# Editing a minibinder against phosphoribosyl-dephospho-CoA transferase

The target is phosphoribosyl-dephospho-CoA transferase from Actinomycetes, or possibly one domain of it: MTAVRPRDLLRLTRTRGIVPADAPGWVAPVLKGAAWIVVRRGGGRNGMRDGRIPVGVRGPTRAHRFASEIPADSVAEALTPEKLATRRSMVIRTLSAFRRLHAVASVIEEATHLPWGPTGSVGFELAAGVPVVTATSDLDLMIRSATLPPRAVAERVHQVLGRLPARVDCLIETDEGAVALGELVSSADAVLLRTPAGPRLVPVPWQETG

The starting design is a 77-residue minibinder: MSRLERFKQRLRQLVEKEEGLLPKEFAEAAASIVEQVVEVVGRDSLSEENQRIAEALAEAFRRGDEEEVRRLIERLR

Backbone model:
């Protein structure tokens, strides 16, 4: 029925029968505590294959990552990064990642006129309402652009993000896959394109290399 | 930054930023990126040790052995 896209967050209606038998032992308790998971690449054009959505479960540390699939009918709610961006005023915590999120919002909107929003831990906290962002958390962003934006637009956004006091990572999500903004702007010959079939190196479409 | 160092950075970012464990199909694509790095740098420009490291790295990606992947990336010189 509805489509889902990579980096959407899904809230489950149930966790029983969702955790595969071969899942690491940490997965079931994590889902019981906060039943939000992230859509991975690899689904069909609506983000699904045979009624199943490829997803990732994150645990308490960077090493706690589990790739799985879920039935689409187990989804109670889906939140896009774009929707999460509109929720940024609901956060009362003053950590650096949230301050950077507030600082970039109007600049990205005015420079690109494209849908955008937070991903990663910032997006998760906005969705789930649990305090997972720390003082050292990155700010991860997504900008949605069916084809690559004009070079000047990408360069302007990159410059603005680079002036912030701490790192901001930004993916450009295109119809063909995702590319990191910083790589796209700074590379002379090739960039890593994150596709449904996995990563591949592709030529930078704006430049010729010798 | 050399071509090799740039590709090492891309591999680090891939390992650090992807959700969940590498699935089988993703693992094959990541291993192919390692092989492309060898071609871009030039096989004759790589030491025999770097060639062995690249082979081990491709196999580590295929296994989903993230710790070994991280260690091997840093051994390329």
């Amino acid at each position: 029925m509805t489509a889902v896209r990579p980096r959407d967050l899904l809230r489950l209606t149930r966790t029983r029968g969702i955790v595969p038998a071969d899942a690491p032992g940490w997965v079931a308790p994590v889902l019981k505590g906060a039943a939000w998971i992230v859509v991975r690449r690899g689904g069909g054009r609506n983000g699904m294959r045979d009624g199943r959505i490829p997803v990732g479960v994150r645990g308490p540390t960077r090493a706690h990552r589990f790739a799985s699939e879920i039935p689409a009918d187990s989804v109670a709610e889906a939140l896009t990064p774009e929707k999460l961006a509109t929720r940024r005023s609901m956060v009362i915590r003053t950590l650096s990642a949230f301050r950077r999120l507030h600082a970039v919002a109007s600049v990205i909107e005015e420079a690109t006129h494209l849908p955008w929003g937070p991903t990663g831990s910032v997006g998760f906290e906005l969705a789930a309402g649990v305090p997972v962002v720390t003082a050292t958390s990155d700010l991860d962003l997504m900008i949605r652009s069916a084809t690559l934006p004009p070079r000047a637009v990408a360069e302007r956004v990159h410059q603005v993000l680079g002036r912030l006091p701490a790192r901001v990572d930004c993916l450009i999500e295109t119809d063909e896959g995702a590319v990191a903004l910083g790589e796209l702007v700074s590379s002379a010959d090739a960039v890593l394109l994150r596709t449904p079939a996995g990563p591949r190196l592709v030529p930078v479409p704006w430049q010729e290399t010798g | 930054m050399s071509r090799l160092e740039r590709f090492k950075q891309r591999l680090r970012q891939l390992v650090e930023k992807e959700e969940g464990l590498l699935p089988k199909e993703f693992a094959e694509a990541a291993a192919s990126i390692v092989e492309q790095v060898v071609e871009v740098v030039g096989r004759d420009s790589l030491s025999e040790e770097n060639q062995r490291i690249a082979e081990a790295l491709a196999e580590a990606f295929r296994r989903g052995d993230e710790e070994e992947v991280r260690r091997l990336i840093e051994r390329l010189r």

All structures and binding outcomes here are computer predictions, not measurements.

The site combines a largely nonpolar patch, around the target's Leu192, Pro199 and Leu201, with charged surroundings. The binder's Leu14, Phe26, Ala29, Ile33 and Gln36 cover the patch. In a binder loop, Lys17 pairs with the target's Asp138, Asp140 and Asp169, and Glu19 with the target's Arg7.

Each variant is compared with the baseline, the best design so far. Residues belong to the binder unless assigned to the target.

## Arg10His + Glu66Ala

Arg10, in helix 1, forms a salt bridge with target Glu183 and a hydrogen bond to the backbone of target Ala190. Glu66, in helix 4, pairs with target Arg65.

In the Arg10His + Glu66Ala variant, predicted recognition of the target is poorer. The binder cannot be placed reliably, so there are no new contacts to read. Lost charge pairing may contribute, but neither edit can be singled out. Both are dropped.

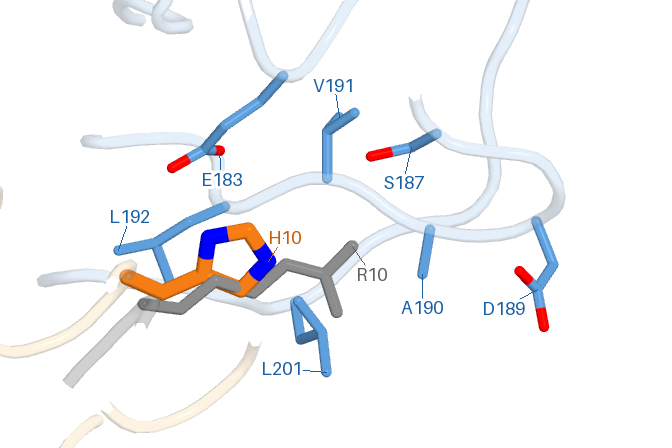
Arg10His, with the old side chain in gray, the new one in orange and target residues, including Glu183 and Ala190, in blue. Throughout, dashed lines are the polar contacts of just the one model drawn; a bond that most other predictions lack is treated as absent in the text.

## Ala30Asn

Ala30, in helix 2, only grazes target Pro199. Asparagine is longer and polar.

Ala30Asn greatly improves predicted affinity and becomes the baseline. Asn30 rests against target Pro199, while Glu18 loses a salt bridge to target Arg194. The added reach may fill a gap beside the proline ring, though that hardly explains so large a gain.

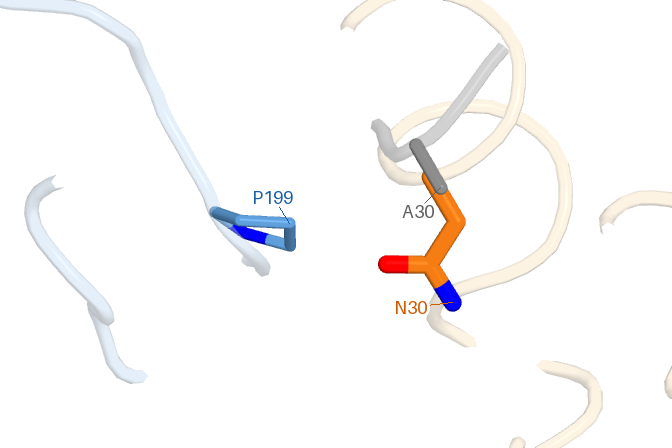
Ala30Asn beside target Pro199.

## Arg10Ile + Leu21Gly

Arg10 now pairs with the target's Glu183 and Asp189 and also contacts its Ala190 and Leu201. Leu21, in the loop, lies against the target's Arg65 and Phe66.

Here is the call for Arg10Ile + Leu21Gly: predicted binding is up, and both edits are kept. Ile10 retains only the packing against target Leu201, and Gly21 scarcely reaches target Arg65. Isoleucine may suit its nonpolar neighbor, or glycine may relax the loop; their contributions cannot be separated.

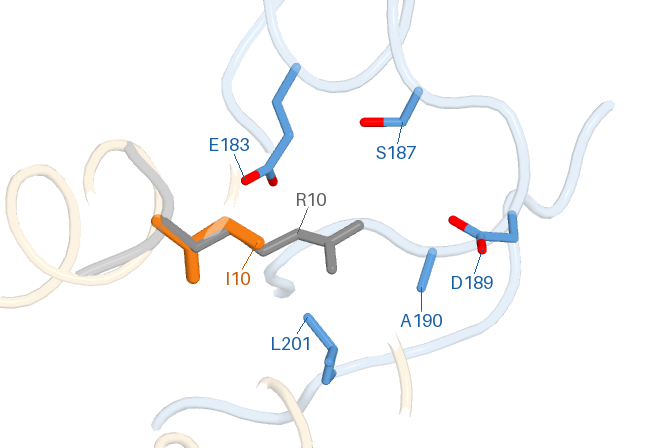
Arg10Ile with the target's Glu183, Asp189, Ala190 and Leu201.

## Ile33Val

Ile33, in helix 2, sits on the target's Leu192, Pro199, Arg200 and Leu201. Valine is similarly branched but one carbon smaller.

In the Ile33Val variant, modelled recognition is better, and the edit joins the baseline. Val33 keeps these contacts except target Leu201, whose backbone gains a hydrogen bond from Gln36. The smaller side chain may let the helix settle more comfortably against the target strand.

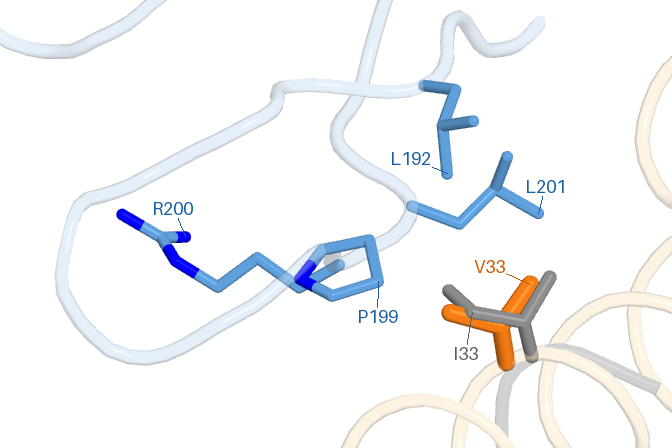
Ile33Val with the target's Leu192, Pro199, Arg200 and Leu201.

## Glu19Asp

Glu19, in the loop, pairs with target Arg7 and leans on target Val38. Aspartate shortens it while keeping the charge.

Glu19Asp leaves predicted affinity about as it is and is not kept. Asp19 holds both contacts and adds a salt bridge to target Arg58, while Val40 loses touch with target Leu201. Either acid seems to serve, and an extra salt bridge need not bring a net gain.

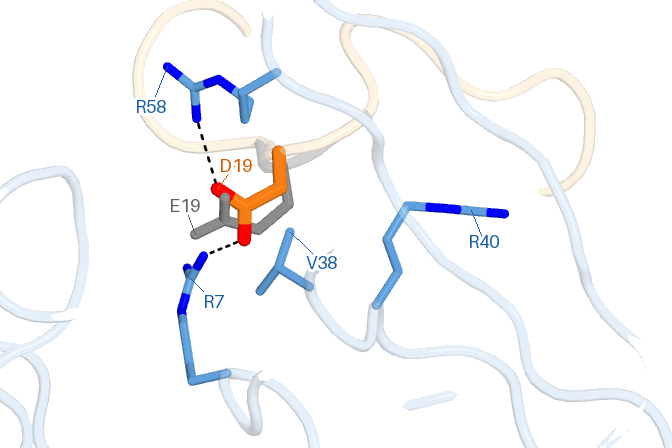
Glu19Asp among the target's Arg7, Val38, Arg40 and Arg58.

## Arg70Glu

Arg70, in helix 4, lies near another positive charge, target Arg65. Glutamate reverses the binder's charge here.

The call for Arg70Glu is that computed binding is flat, so the baseline stands. Glu70 only brushes target Arg62 and forms no salt bridge. The apparent repulsion probably costs little, perhaps because water screens it.

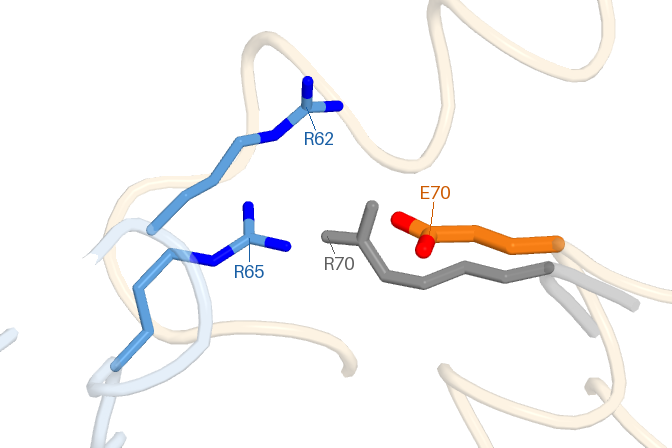
Arg70Glu near the target's Arg62 and Arg65.

## Val15Tyr + Arg70Tyr

Val15, in helix 1, hydrogen-bonds through its backbone to target Arg65, the residue that Arg70 also approaches. Both positions become aromatic.

In the Val15Tyr + Arg70Tyr variant, recognition is predicted to be poorer, and neither edit is kept. Tyr15 retains the backbone bond and lies against target Arg65, while Tyr70 meets target Arg62. However, Glu66 loses its salt bridge to target Arg65, and Val40 its contact with target Leu201. These losses may outweigh the new packing, though neither tyrosine can be blamed individually.

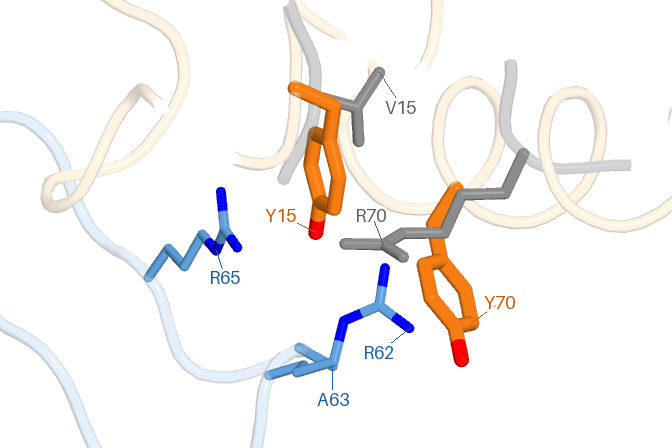
Val15Tyr + Arg70Tyr with the target's Arg62, Ala63 and Arg65.

## Arg6Ala + Glu25Ile

Arg6, in helix 1, pairs with target Asp189, and Glu25, in the loop, with target Arg40. Both replacements are nonpolar.

Arg6Ala + Glu25Ile weakens predicted affinity and is set aside. Ala6 has no lasting contact, and Ile25 merely skims the target's Arg41 and Gly42. Giving up salt bridges with no packing in return is a plausible cause, but each edit's share is unknown.

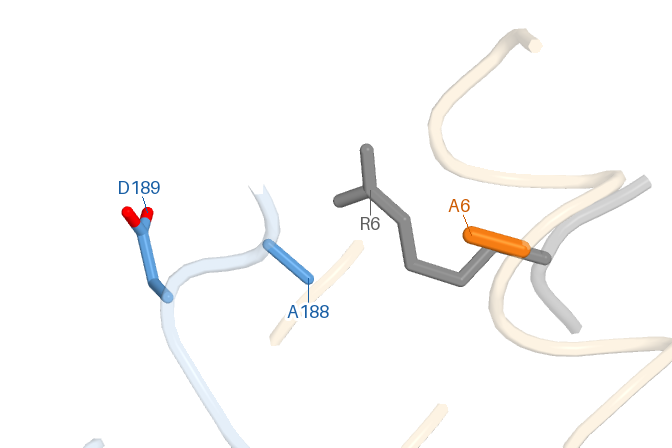
Arg6Ala beside the target's Ala188 and Asp189.

## Phe26Tyr

Phe26, in the loop, nestles against the target's Arg41 and its stretch from Pro196 to Pro199. Tyrosine adds a hydroxyl to the ring.

For Phe26Tyr, expected binding is flat, and phenylalanine stays. Tyr26 covers the same stretch and hydrogen-bonds to the backbone of target Pro196, but no longer presses on target Arg41. The ring common to both residues probably does most of the work.

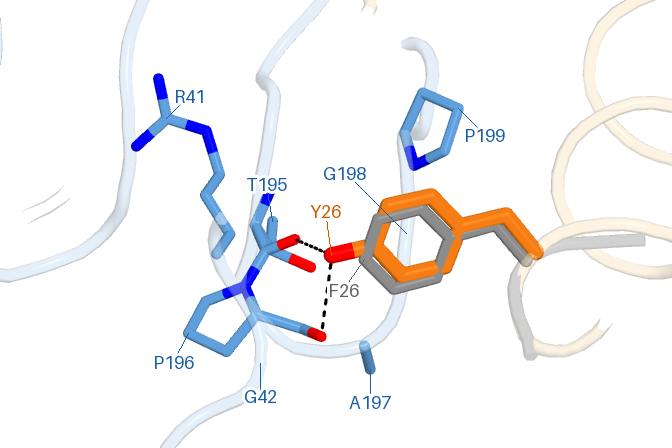
Phe26Tyr with the target's Arg41 and Pro196 through Pro199.

## Glu25Gln

This edit neutralizes Glu25, the loop's partner for target Arg40, while preserving its size.

In the Glu25Gln variant, predicted recognition is intact but no better, so the baseline holds. Gln25 trades the salt bridge for packing against target Gly42 and a hydrogen bond to its backbone. The charge appears dispensable when other contacts replace it.

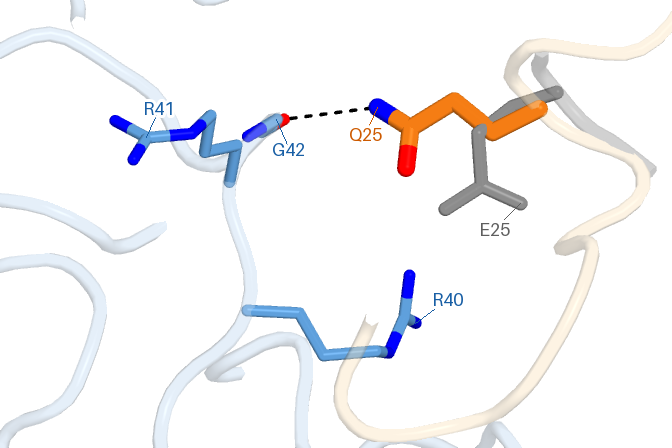
Glu25Gln with the target's Arg40, Arg41 and Gly42.

## Val15Leu

Val15 engages target Arg65 through a backbone hydrogen bond. Leucine lengthens its nonpolar side chain.

Val15Leu leaves modelled affinity essentially unchanged and is not adopted. Leu15 makes the same bond and adds nothing, as might be expected of a contact made by the main chain.

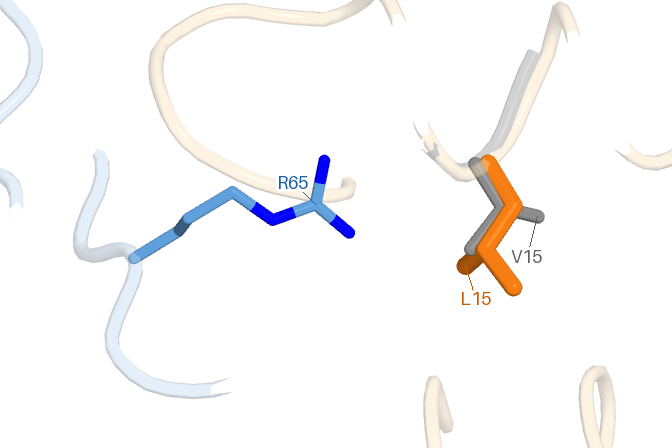
Val15Leu beside target Arg65.

## Glu66Asp

Glu66 reaches from helix 4 to pair with target Arg65. Aspartate carries the same charge on a shorter arm.

Here is the call for Glu66Asp: predicted binding is down, and glutamate stays. Asp66 makes no stable contact, and Gln36 loses its hydrogen bond to target Leu201. Unlike position 19, this position seems to need glutamate's full reach.

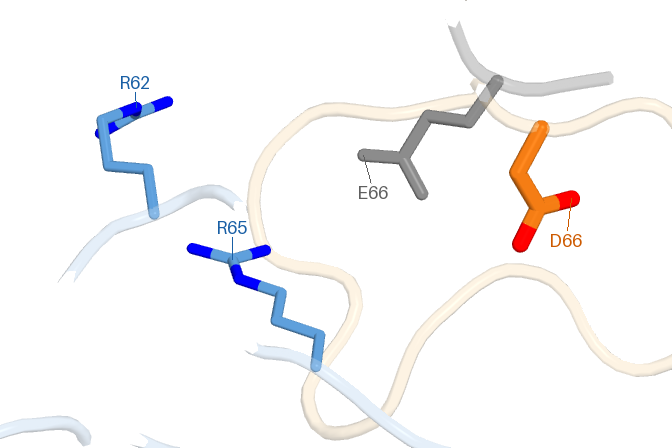
Glu66Asp near the target's Arg62 and Arg65.

## Arg6Lys + Glu18Asp

Arg6 pairs with target Asp189, while the backbone of Glu18, in the loop, bonds to target Arg65. Both edits conserve charge.

In the Arg6Lys + Glu18Asp variant, computed recognition is about the same, and the baseline remains. Lys6 loses the salt bridge, Asp18 keeps the backbone bond, and Glu16 gains a salt bridge to target Arg62. The gains and losses may cancel.

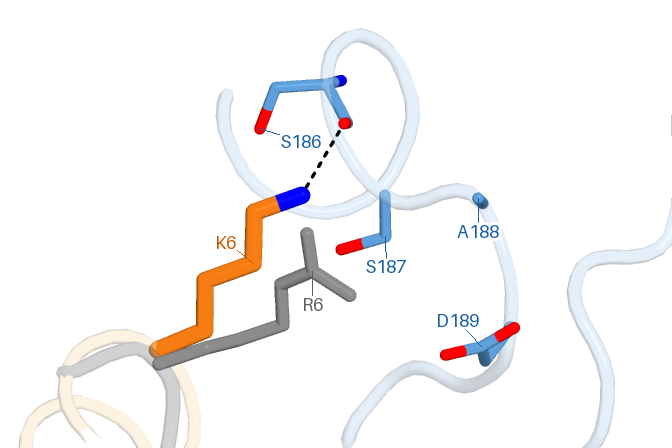
Arg6Lys with the target's Ser186 through Asp189.

## Val37Ala

Val37, in helix 2, makes only glancing contact with target Leu201. Alanine is smaller and favors helices more strongly.

Val37Ala improves predicted affinity and is carried forward. Ala37 remains marginal to the interface, but Arg6 and Gln13 now engage target Glu183, by a salt bridge and a hydrogen bond respectively, while Val40 leaves target Leu201. The benefit is probably indirect, perhaps a small shift in how the helices sit.

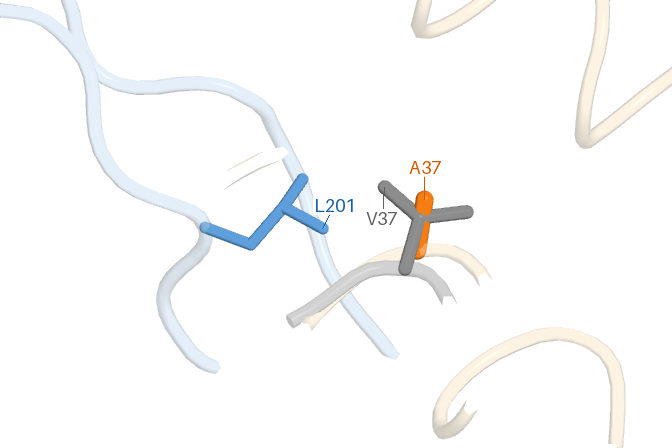
Val37Ala near target Leu201.

## Pro23Tyr + Val33Trp

Pro23, in the loop, hardly reaches target Arg40. Val33 currently rests on the target's Leu192, Pro199, Arg200 and Leu201. Both become large aromatics.

For Pro23Tyr + Val33Trp, predicted binding is sharply down, and the edits are dropped. No dependable bound arrangement emerges. Tryptophan may be too bulky for the patch, or losing proline may reshape the loop; this variant cannot distinguish the two.

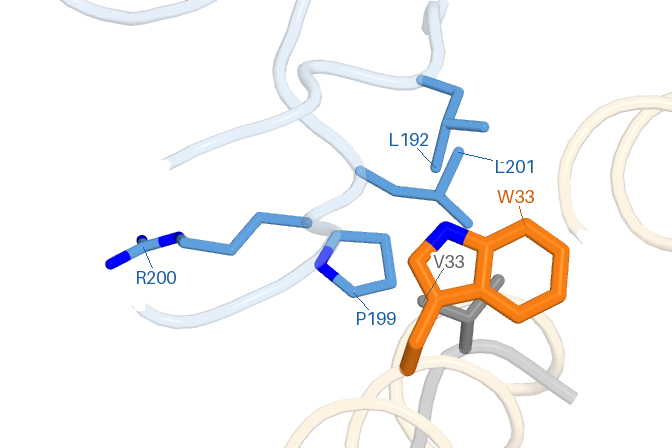
Val33Trp with the target's Leu192, Pro199, Arg200 and Leu201.

## The final design

The best design carries Arg10Ile + Leu21Gly + Ala30Asn + Ile33Val + Val37Ala and is predicted to bind far better than the start, with a confidently modelled interface.

Its sequence is: MSRLERFKQILRQLVEKEEGGLPKEFAEANASVVEQAVEVVGRDSLSEENQRIAEALAEAFRRGDEEEVRRLIERLR

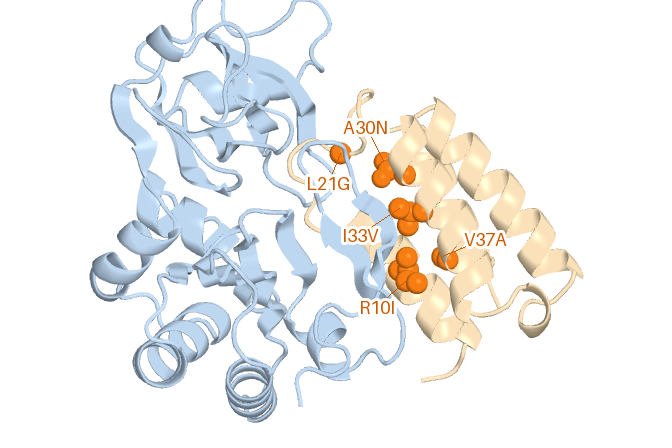
The final complex, with the target in pale blue, the binder in pale orange and side chains that differ from the start as orange spheres.

## What this target wants

The predictions favor compact nonpolar side chains over the target's Leu192, Pro199 and Leu201, supplied by Ile10, Leu14 and Val33. Beside them, an aromatic ring at position 26 covers the target's Pro196 to Pro199. Valine outperforms isoleucine at 33, and alanine outperforms valine at 37. Asparagine at 30 gives the largest predicted gain, although its contact with target Pro199 does not persist in the final model.

Around this center, the models favor polar side chains that reach their partners: Lys17 at the target's aspartate cluster, either acid at 19 for target Arg7, glutamate at 66 for target Arg65, and Arg6 and Gln13 at target Glu183. Position 25 accepts glutamate or glutamine.

The predictions argue against shortening Glu66 and against making positions 6 and 25 nonpolar together. They also disfavor the paired large aromatics tried at 15 and 70 and, especially, at 23 and 33.